# An antibody Fv against mitomycin resistance protein, edit by edit

The starting design is an antibody Fv, a pair of heavy-chain and light-chain variable domains, set against a largely helical surface of mitomycin resistance protein from Pseudomonadota. All structures and binding effects described here come from structure prediction, not from laboratory measurement.

Target sequence: MHPAKVDRAHLLRLTDLPNVGPACEKDLQQIGCRMPAQLHGRDAYDMYAQLCLRTGVTHDPCVIDVFLSLVRFMQGEPARNWWDFSAERKATLAAERTGTRATAPPPGRRVANTSTSTGASSDGKHRP

Starting design: VH: QVQLVQSGAEVKKPGASVKVSCKASGYIFILYPINWMRQAPGQGLEWMGWIFPLRRRTKYADKFQGRVTFTLDTSISTAYMELSRLRSDDTAVYYCARSESGIGGAFAYWGQGTLVTVSS VL: DVVMTQSPLSLPVTLGQPASISCRSSQSLLDSDGNTFLHWYLQKPGQSPQLLIYKVSNRASGVPDRFSGSGSGTDFTLKISRVEAEDVGVYYCMQMLEDQGTFGQGTKLEIK

Co-folded model of the target and the binder:
Amino acid sequence: MHPAKVDRAHLLRLTDLPNVGPACEKDLQQIGCRMPAQLHGRDAYDMYAQLCLRTGVTHDPCVIDVFLSLVRFMQGEPARNWWDFSAERKATLAAERTGTRATAPPPGRRVANTSTSTGASSDGKHRP
Amino acid sequence: QVQLVQSGAEVKKPGASVKVSCKASGYIFILYPINWMRQAPGQGLEWMGWIFPLRRRTKYADKFQGRVTFTLDTSISTAYMELSRLRSDDTAVYYCARSESGIGGAFAYWGQGTLVTVSS
Amino acid sequence: DVVMTQSPLSLPVTLGQPASISCRSSQSLLDSDGNTFLHWYLQKPGQSPQLLIYKVSNRASGVPDRFSGSGSGTDFTLKISRVEAEDVGVYYCMQMLEDQGTFGQGTKLEIK
Repeated sequence: MHPAKVDRAHLLRLTDLPNVGPACEKDLQQIGCRMPAQLHGRDAYDMYAQLCLRTGVTHDPCVIDVFLSLVRFMQGEPARNWWDFSAERKATLAAERTGTRATAPPPGRRVANTSTSTGASSDGKHRP
Repeated sequence: QVQLVQSGAEVKKPGASVKVSCKASGYIFILYPINWMRQAPGQGLEWMGWIFPLRRRTKYADKFQGRVTFTLDTSISTAYMELSRLRSDDTAVYYCARSESGIGGAFAYWGQGTLVTVSS
Repeated sequence: DVVMTQSPLSLPVTLGQPASISCRSSQSLLDSDGNTFLHWYLQKPGQSPQLLIYKVSNRASGVPDRFSGSGSGTDFTLKISRVEAEDVGVYYCMQMLEDQGTFGQGTKLEIK
């Protein structure tokens, strides 16, 4: 669902969550998330690793951005577009490559809503 | 191109530990699991487990649980397998391997193998 | 753990003749998403293993079309339509159900 349309009072199915379309719903189900409540306490990077292991596919790293948007939303943060998390994800992956943890996530930014679809894929994969 | 280059042969005494390295190149190291296998002389392949560098998730085959540890140095794209309390039947060639993207955990890329000999 | 059983363990074959190797699992390898992570490897003498077939029936890059894989559930087969001298080695089936791997015992193919 587009983040601007998300209603926190009515989270009945996965597609009620920000940035979740049919492809993302399938990904979440493959890692044992069938209901929004099952995202509580999850780690987006761990979810990505599980998805890659379960599917036997190395997914586009922007899938992490979608998972970050979901986990943060379930922690009480506003619904945001998944691309708002790309800078944080790149910093975290760079820190993991060097063995250094990121000292703090980048400051959150509110960007103007874009009317574009939320598809994110670099290798011909289609994402919500 | 993807390459996995392993450390050289080692000779160990029973009760010691061994640490085999696997240096990866030609891909983004933290996005792919590294699997470890071994093969005793004249015997079949044996899966030991994997490590996923992202969040350092591990899985160990039951036979090796408690004796094997997988570690990483991500700054040099290197995975390590450490096997402790060595016995003579741990004498084997040890392999690291990585899957090809999109082929279900099939190991398309293998290291050259590292012979570990455990003898008194 | 899933146990993988290969048959035969030794396979002498006349050059140019077909060969068939069976692999049986102790439980179904069909996962909840409809995937079957069953793979075949060849280890030629003195070499590291090399991937032949992935996900039951897909040939890896550079593998000749005389190699084919088939099967489902618990029963899988690797076939070589015409054995060549370069096919000598040990063939392994391998499964990766739920991120946990198991190899079969291996089948040694040799020319009579």

Numbering is sequential along each chain, with no antibody scheme applied. The heavy-chain CDR-H2 loop supplies much of the interface. Its Trp50 rests on target Leu53, its Phe52 covers target Ala49, Cys52 and Leu53, and its Leu54 lies against target Tyr45 and Tyr48. Beside this hydrophobic patch, heavy-chain Arg55 forms salt bridges with target Asp43 and Glu96, and heavy-chain Arg57 with target Asp46.

Heavy-chain Ile30 and framework Thr74 reach the target helix around Arg97, while CDR-H3 meets a target loop at Gly56. Light-chain Asp33 and Asp99 touch target Gln30 and Leu53, respectively. Each step edits the template, meaning the best design so far, and is judged against it.

## Step 1: heavy-chain L31V/R57G/S101G

This variant is far inferior by the score and is discarded. In the template, heavy-chain Arg57 pairs with target Asp46 and leans on Gln50, while heavy-chain Leu31 and Ser101 only graze the target around Thr58. The variant has no reliable placement, so its contacts are unknown. The new glycines may loosen their loops, but no single edit can be blamed.

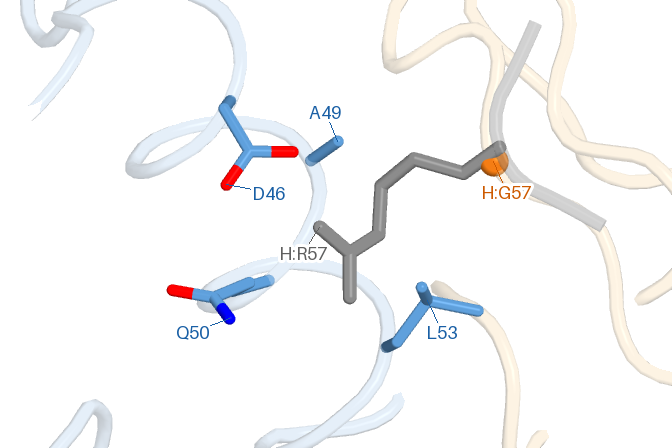
Heavy-chain R57G overlaid on the template's pose, with the old side chain gray, the new one orange, and target Asp46, Ala49, Gln50 and Leu53 blue. Only one of the repeated predictions is pictured each time, with dashes for its possible hydrogen bonds; the discussion ignores those that don't recur across predictions.

## Step 2: heavy-chain L31K/G102S and light-chain D33Y

By the score, the result is far inferior, and the template stands. Before editing, heavy-chain Leu31 brushes target Tyr48, Thr58 and Pro61, heavy-chain Gly102 skims target Gly56 and Val57, and light-chain Asp33 hydrogen-bonds to target Gln30. Afterward, the prediction finds no trustworthy pose. Added charge or bulk could be responsible, though these effects cannot be separated.

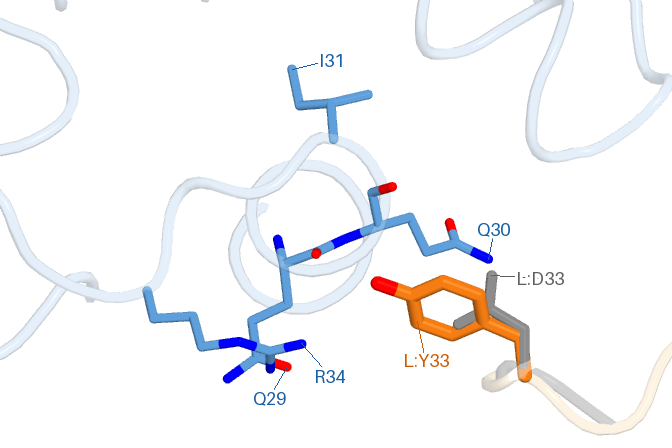
Light-chain D33Y overlaid on the template's pose, near target Gln29, Gln30, Ile31 and Arg34.

## Step 3: light-chain D33N

D33N is far superior by the score and becomes the template. Asparagine keeps the shape of aspartate without its charge, and it still lies against target Gln30, although the hydrogen bond goes.

Contacts also appear elsewhere: heavy-chain Leu54 meets target Glu96, heavy-chain Ser101 settles against target Thr58, and heavy-chain Gly102 makes a backbone-to-backbone hydrogen bond with target Gly56. Removing the charge without adding bulk may let the whole Fv seat better, which is a reason to look beyond the edited residue.

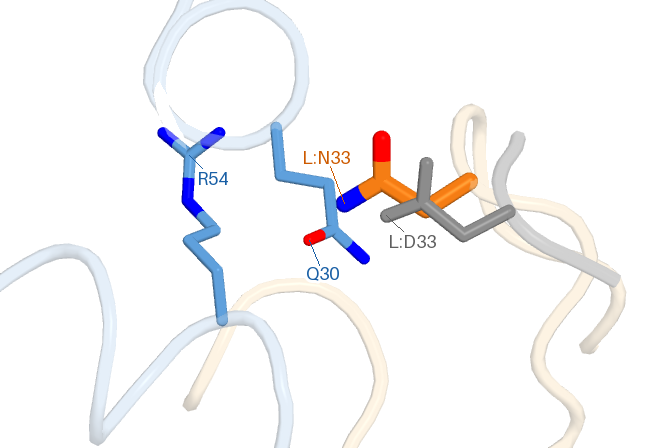
Light-chain D33N with target Gln30 and Arg54.

## Step 4: heavy-chain S101N

The score is essentially level, so the template keeps its serine. Both residues lie against target Thr58 and hydrogen-bond to its backbone. Either small polar side chain seems able to do this job.

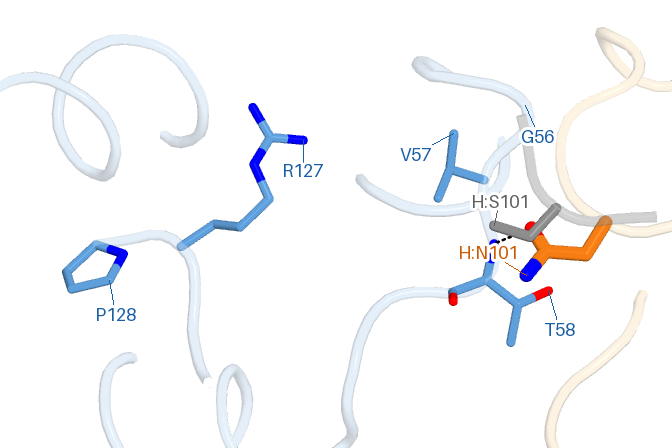
Heavy-chain S101N with target Gly56, Val57 and Thr58.

## Step 5: heavy-chain I30Y/W50I/R55V

Together these edits are far inferior by the score and are dropped. In the template, heavy-chain Ile30 fits against target Leu93, Glu96 and Arg97, heavy-chain Trp50 covers target Leu53, and heavy-chain Arg55 pairs with target Asp43 and Glu96. The variant cannot be placed with confidence. Enlarging the first residue, shrinking the second and neutralizing the third plausibly disturbs too much at once, but the share of each is unknown.

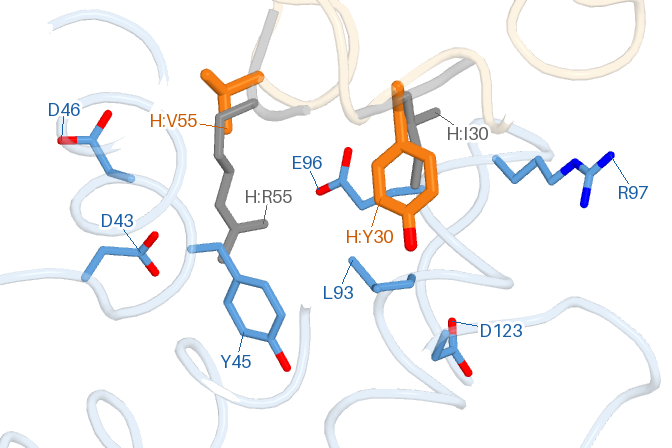
Heavy-chain R55V and I30Y overlaid on the template's pose, near target Asp43, Tyr45, Leu93, Glu96 and Arg97.

## Step 6: heavy-chain Y27A/Y32T/I103N

This combination is superior by the score, and all three edits enter the template. Heavy-chain position 27 has no stable target contact before or after. Heavy-chain Thr32 only brushes target Thr58, where the tyrosine sat firmly, and heavy-chain position 103 stays at the fringe of target Gly56. Light-chain Phe37 gains contact with target Thr55. Trimming bulky side chains may help the loops settle, but the contacts offer no clear explanation and single out no edit.

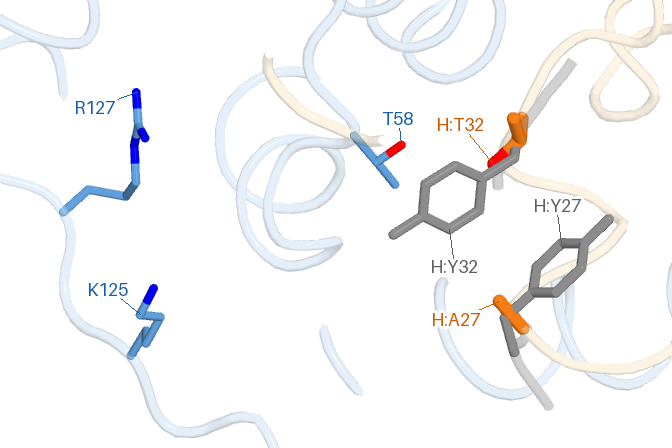
Heavy-chain Y32T and Y27A with target Thr58, Lys125 and Arg127.

## Step 7: heavy-chain R57H

Histidine is inferior by the score, so arginine stays. The salt bridge to target Asp46 and the contact with target Gln50 give way to a hydrogen bond and packing against Asp46. Heavy-chain Thr74 gains a hydrogen bond to the backbone of target Gly99, which evidently does not compensate. The shorter, rigid ring may fit this helix face less well than a flexible chain.

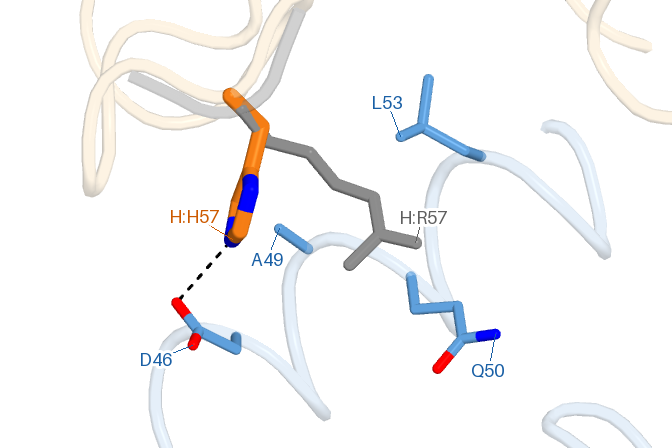
Heavy-chain R57H with target Asp46, Ala49, Gln50 and Leu53.

## Step 8: heavy-chain S101Y

S101Y proves inferior by the score and is set aside. Tyrosine still touches target Thr58 but loses the hydrogen bond to its backbone that serine and asparagine both make. The backbone bond with target Gly56 also moves from heavy-chain Gly102 to Gly104, suggesting that the large ring shifts CDR-H3 along the target loop.

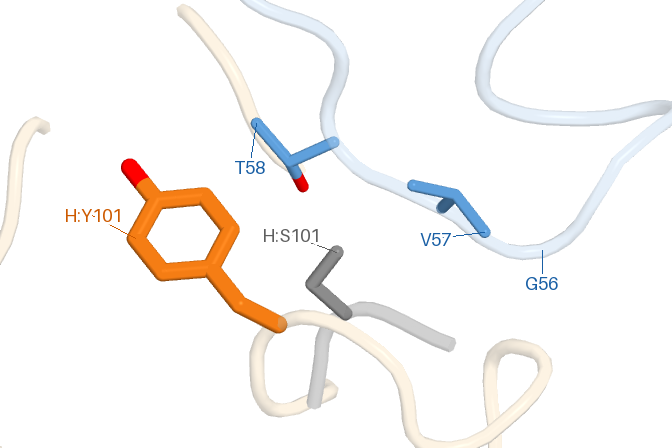
Heavy-chain S101Y with target Gly56, Val57 and Thr58.

## Step 9: heavy-chain F52Y

The score rates this edit inferior, and phenylalanine remains. Either ring covers target Ala49, Cys52 and Leu53, so the contacts do not explain the difference. One possibility is that the added hydroxyl gives up water at this nonpolar patch without finding a partner.

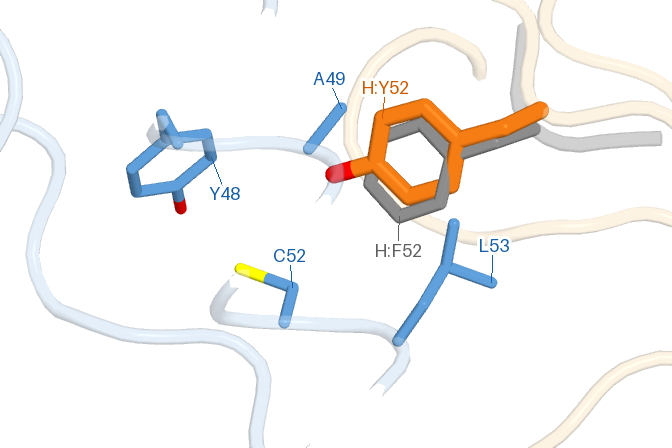
Heavy-chain F52Y with target Tyr48, Ala49, Cys52 and Leu53.

## Step 10: heavy-chain I28N

With I28N the design is superior by the score, and the edit is carried forward. Isoleucine grazes target Arg97, whereas asparagine grazes target Thr58. A polar residue may suit this lightly engaged position better. Heavy-chain Arg56 also no longer sits near the like charge of target Arg101, but the same relief accompanies the inferior variants of steps 7 and 8, so it is an uncertain explanation.

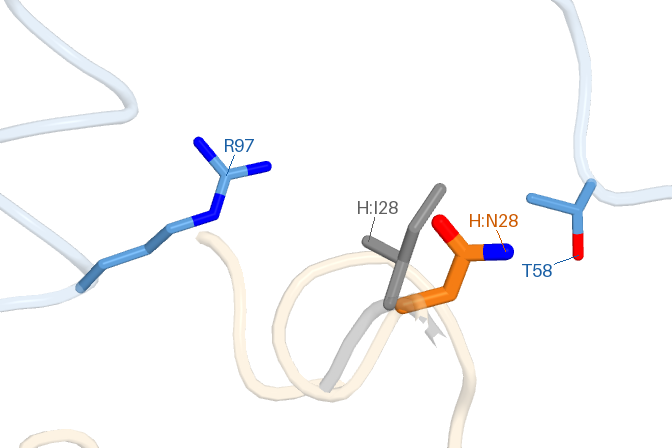
Heavy-chain I28N with target Thr58 and Arg97.

## Step 11: heavy-chain G102Y

This edit is inferior by the score and is not kept. Tyrosine gains contact with target Val57 but gives up glycine's backbone bond to target Gly56. Neighboring heavy-chain Ser101 loses both its hydrogen bond and its packing at target Thr58. The close approach of the two loops probably depends on glycine's small size or flexibility.

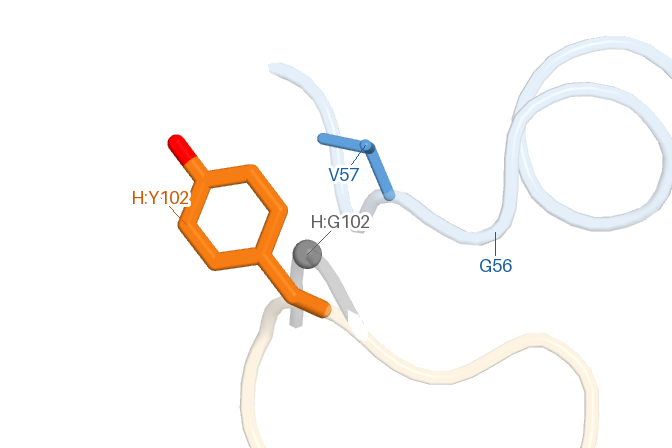
Heavy-chain G102Y with target Gly56 and Val57.

## Step 12: heavy-chain G105D

Aspartate comes out inferior by the score, leaving the template as it is. Old and new residues alike only skim target Gly56, yet heavy-chain Gly102 loses its backbone bond to that residue. The added charge or size may distort CDR-H3.

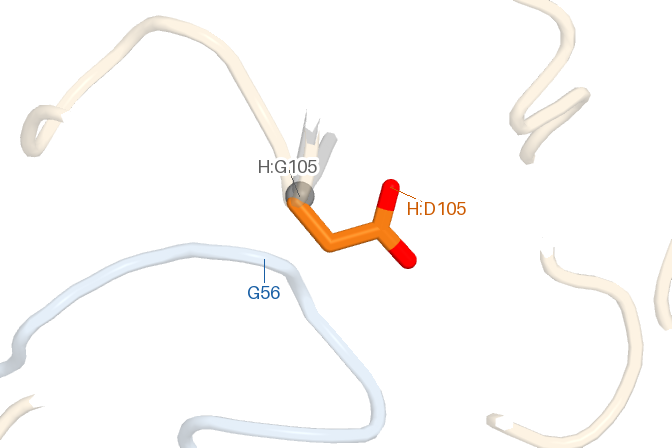
Heavy-chain G105D with target Gly56.

## Step 13: heavy-chain G105A

Alanine is about even with the template by the score and is not adopted. Contact with target Gly56 stays marginal, and the bond from heavy-chain Gly102 survives. Since a methyl group is tolerated, the previous result probably reflects aspartate itself more than a need for glycine.

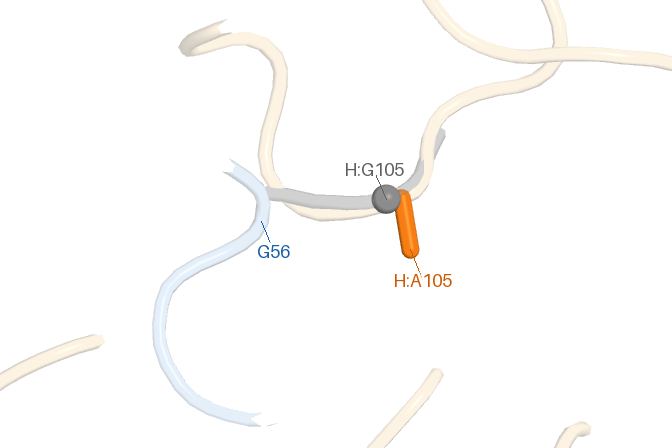
Heavy-chain G105A with target Gly56.

## Step 14: heavy-chain S101Y

On the template that now carries heavy-chain Asn28, S101Y is again inferior by the score, and serine stays. Tyrosine keeps the packing against target Thr58 without the hydrogen bond, and target Gly56 once more trades heavy-chain Gly102 for Gly104. The repeat supports the idea that bulk here displaces the loop.

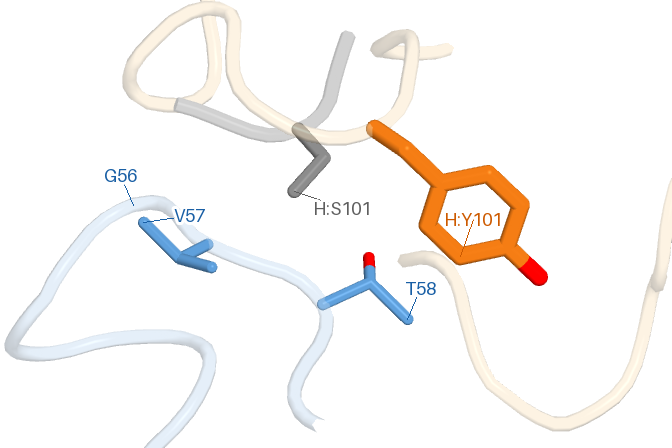
Heavy-chain S101Y beside target Gly56, Val57 and Thr58.

## Step 15: heavy-chain R57L

The score is about unchanged, and the template retains arginine. Leucine gives up the salt bridge and only lightly touches target Asp46, Ala49, Gln50 and Leu53, while heavy-chain Leu54 loses contact with target Leu93. The salt bridge therefore looks dispensable, and histidine's cost in step 7 more likely comes from its shape or polarity than from lost charge.

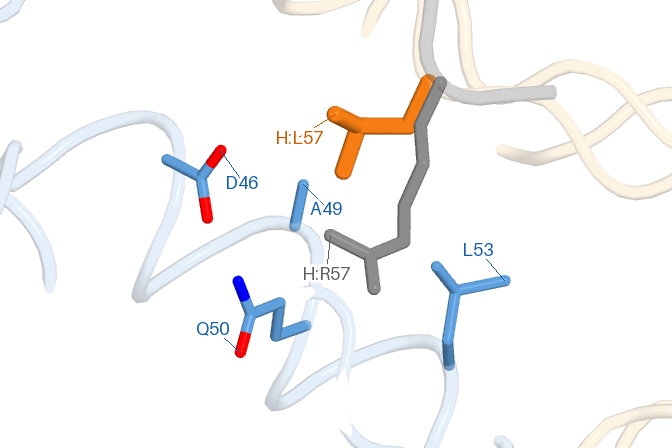
Heavy-chain R57L with target Asp46, Ala49, Gln50 and Leu53.

## Step 16: light-chain E98L

E98L is on a par with the template by the score, so glutamate remains. Its salt bridge with target Arg54 is replaced by leucine packing against the same residue. Arginine has a nonpolar stem as well as a charged tip, which may let it accept either partner.

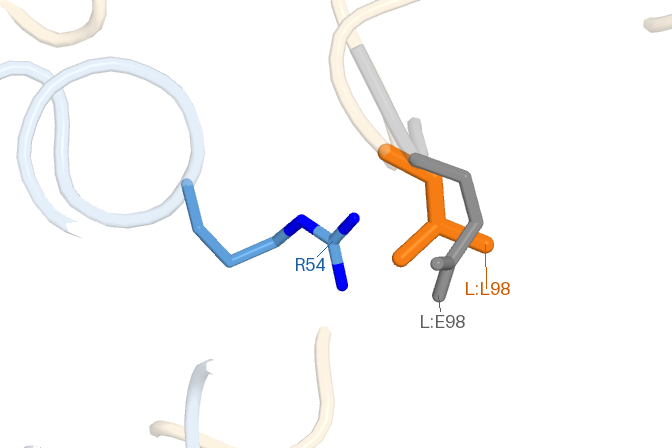
Light-chain E98L with target Arg54.

## The final design and what the target favors

The best design is the template from step 10, carrying heavy-chain Y27A/I28N/Y32T/I103N and light-chain D33N. It is far superior to the start by the score, and its interface is predicted with confidence.

Final design: VH: QVQLVQSGAEVKKPGASVKVSCKASGANFILTPINWMRQAPGQGLEWMGWIFPLRRRTKYADKFQGRVTFTLDTSISTAYMELSRLRSDDTAVYYCARSESGNGGAFAYWGQGTLVTVSS VL: DVVMTQSPLSLPVTLGQPASISCRSSQSLLDSNGNTFLHWYLQKPGQSPQLLIYKVSNRASGVPDRFSGSGSGTDFTLKISRVEAEDVGVYYCMQMLEDQGTFGQGTKLEIK

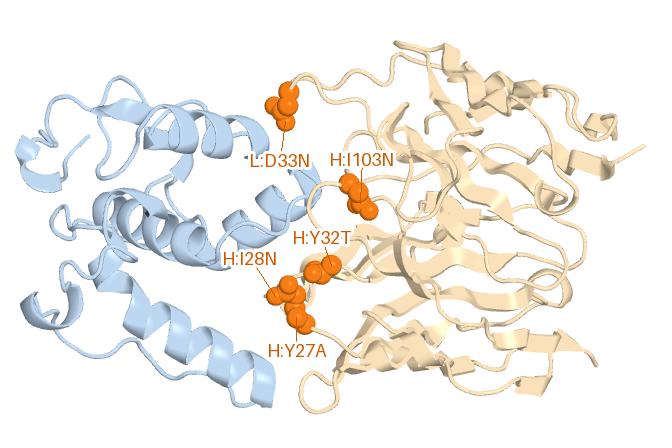
The whole final complex, with the target pale blue, the binder pale orange and side chains that differ from the start as orange spheres.

The predictions favor a hydrophobic center, with heavy-chain Trp50, Phe52 and Leu54 against the target helix from Tyr45 to Leu53, and phenylalanine preferred to tyrosine at heavy-chain position 52. Around it, heavy-chain Ile30 meets target Arg97, and heavy-chain Arg55, Arg56 and Arg57 pair with target Asp43, Glu96 and Asp46, respectively. Most of these positions are not tested alone, and some salt bridges appear optional: leucine is tolerated at heavy-chain position 57 and light-chain position 98.

Along the target loop from Gly56 to Thr58, the predictions favor a compact CDR-H3 that hydrogen-bonds to the backbone. In the heavy chain, that means serine or asparagine at 101, glycine at 102, and glycine or alanine at 105. At the edges they favor neutral asparagine at light-chain position 33 and heavy-chain position 28, along with heavy-chain Ala27, Thr32 and Asn103 as a set.

For predicted binding, the heavy-chain changes to avoid are tyrosine at 52, 101 or 102, histidine at 57, aspartate at 105, and replacing several well-seated residues at once.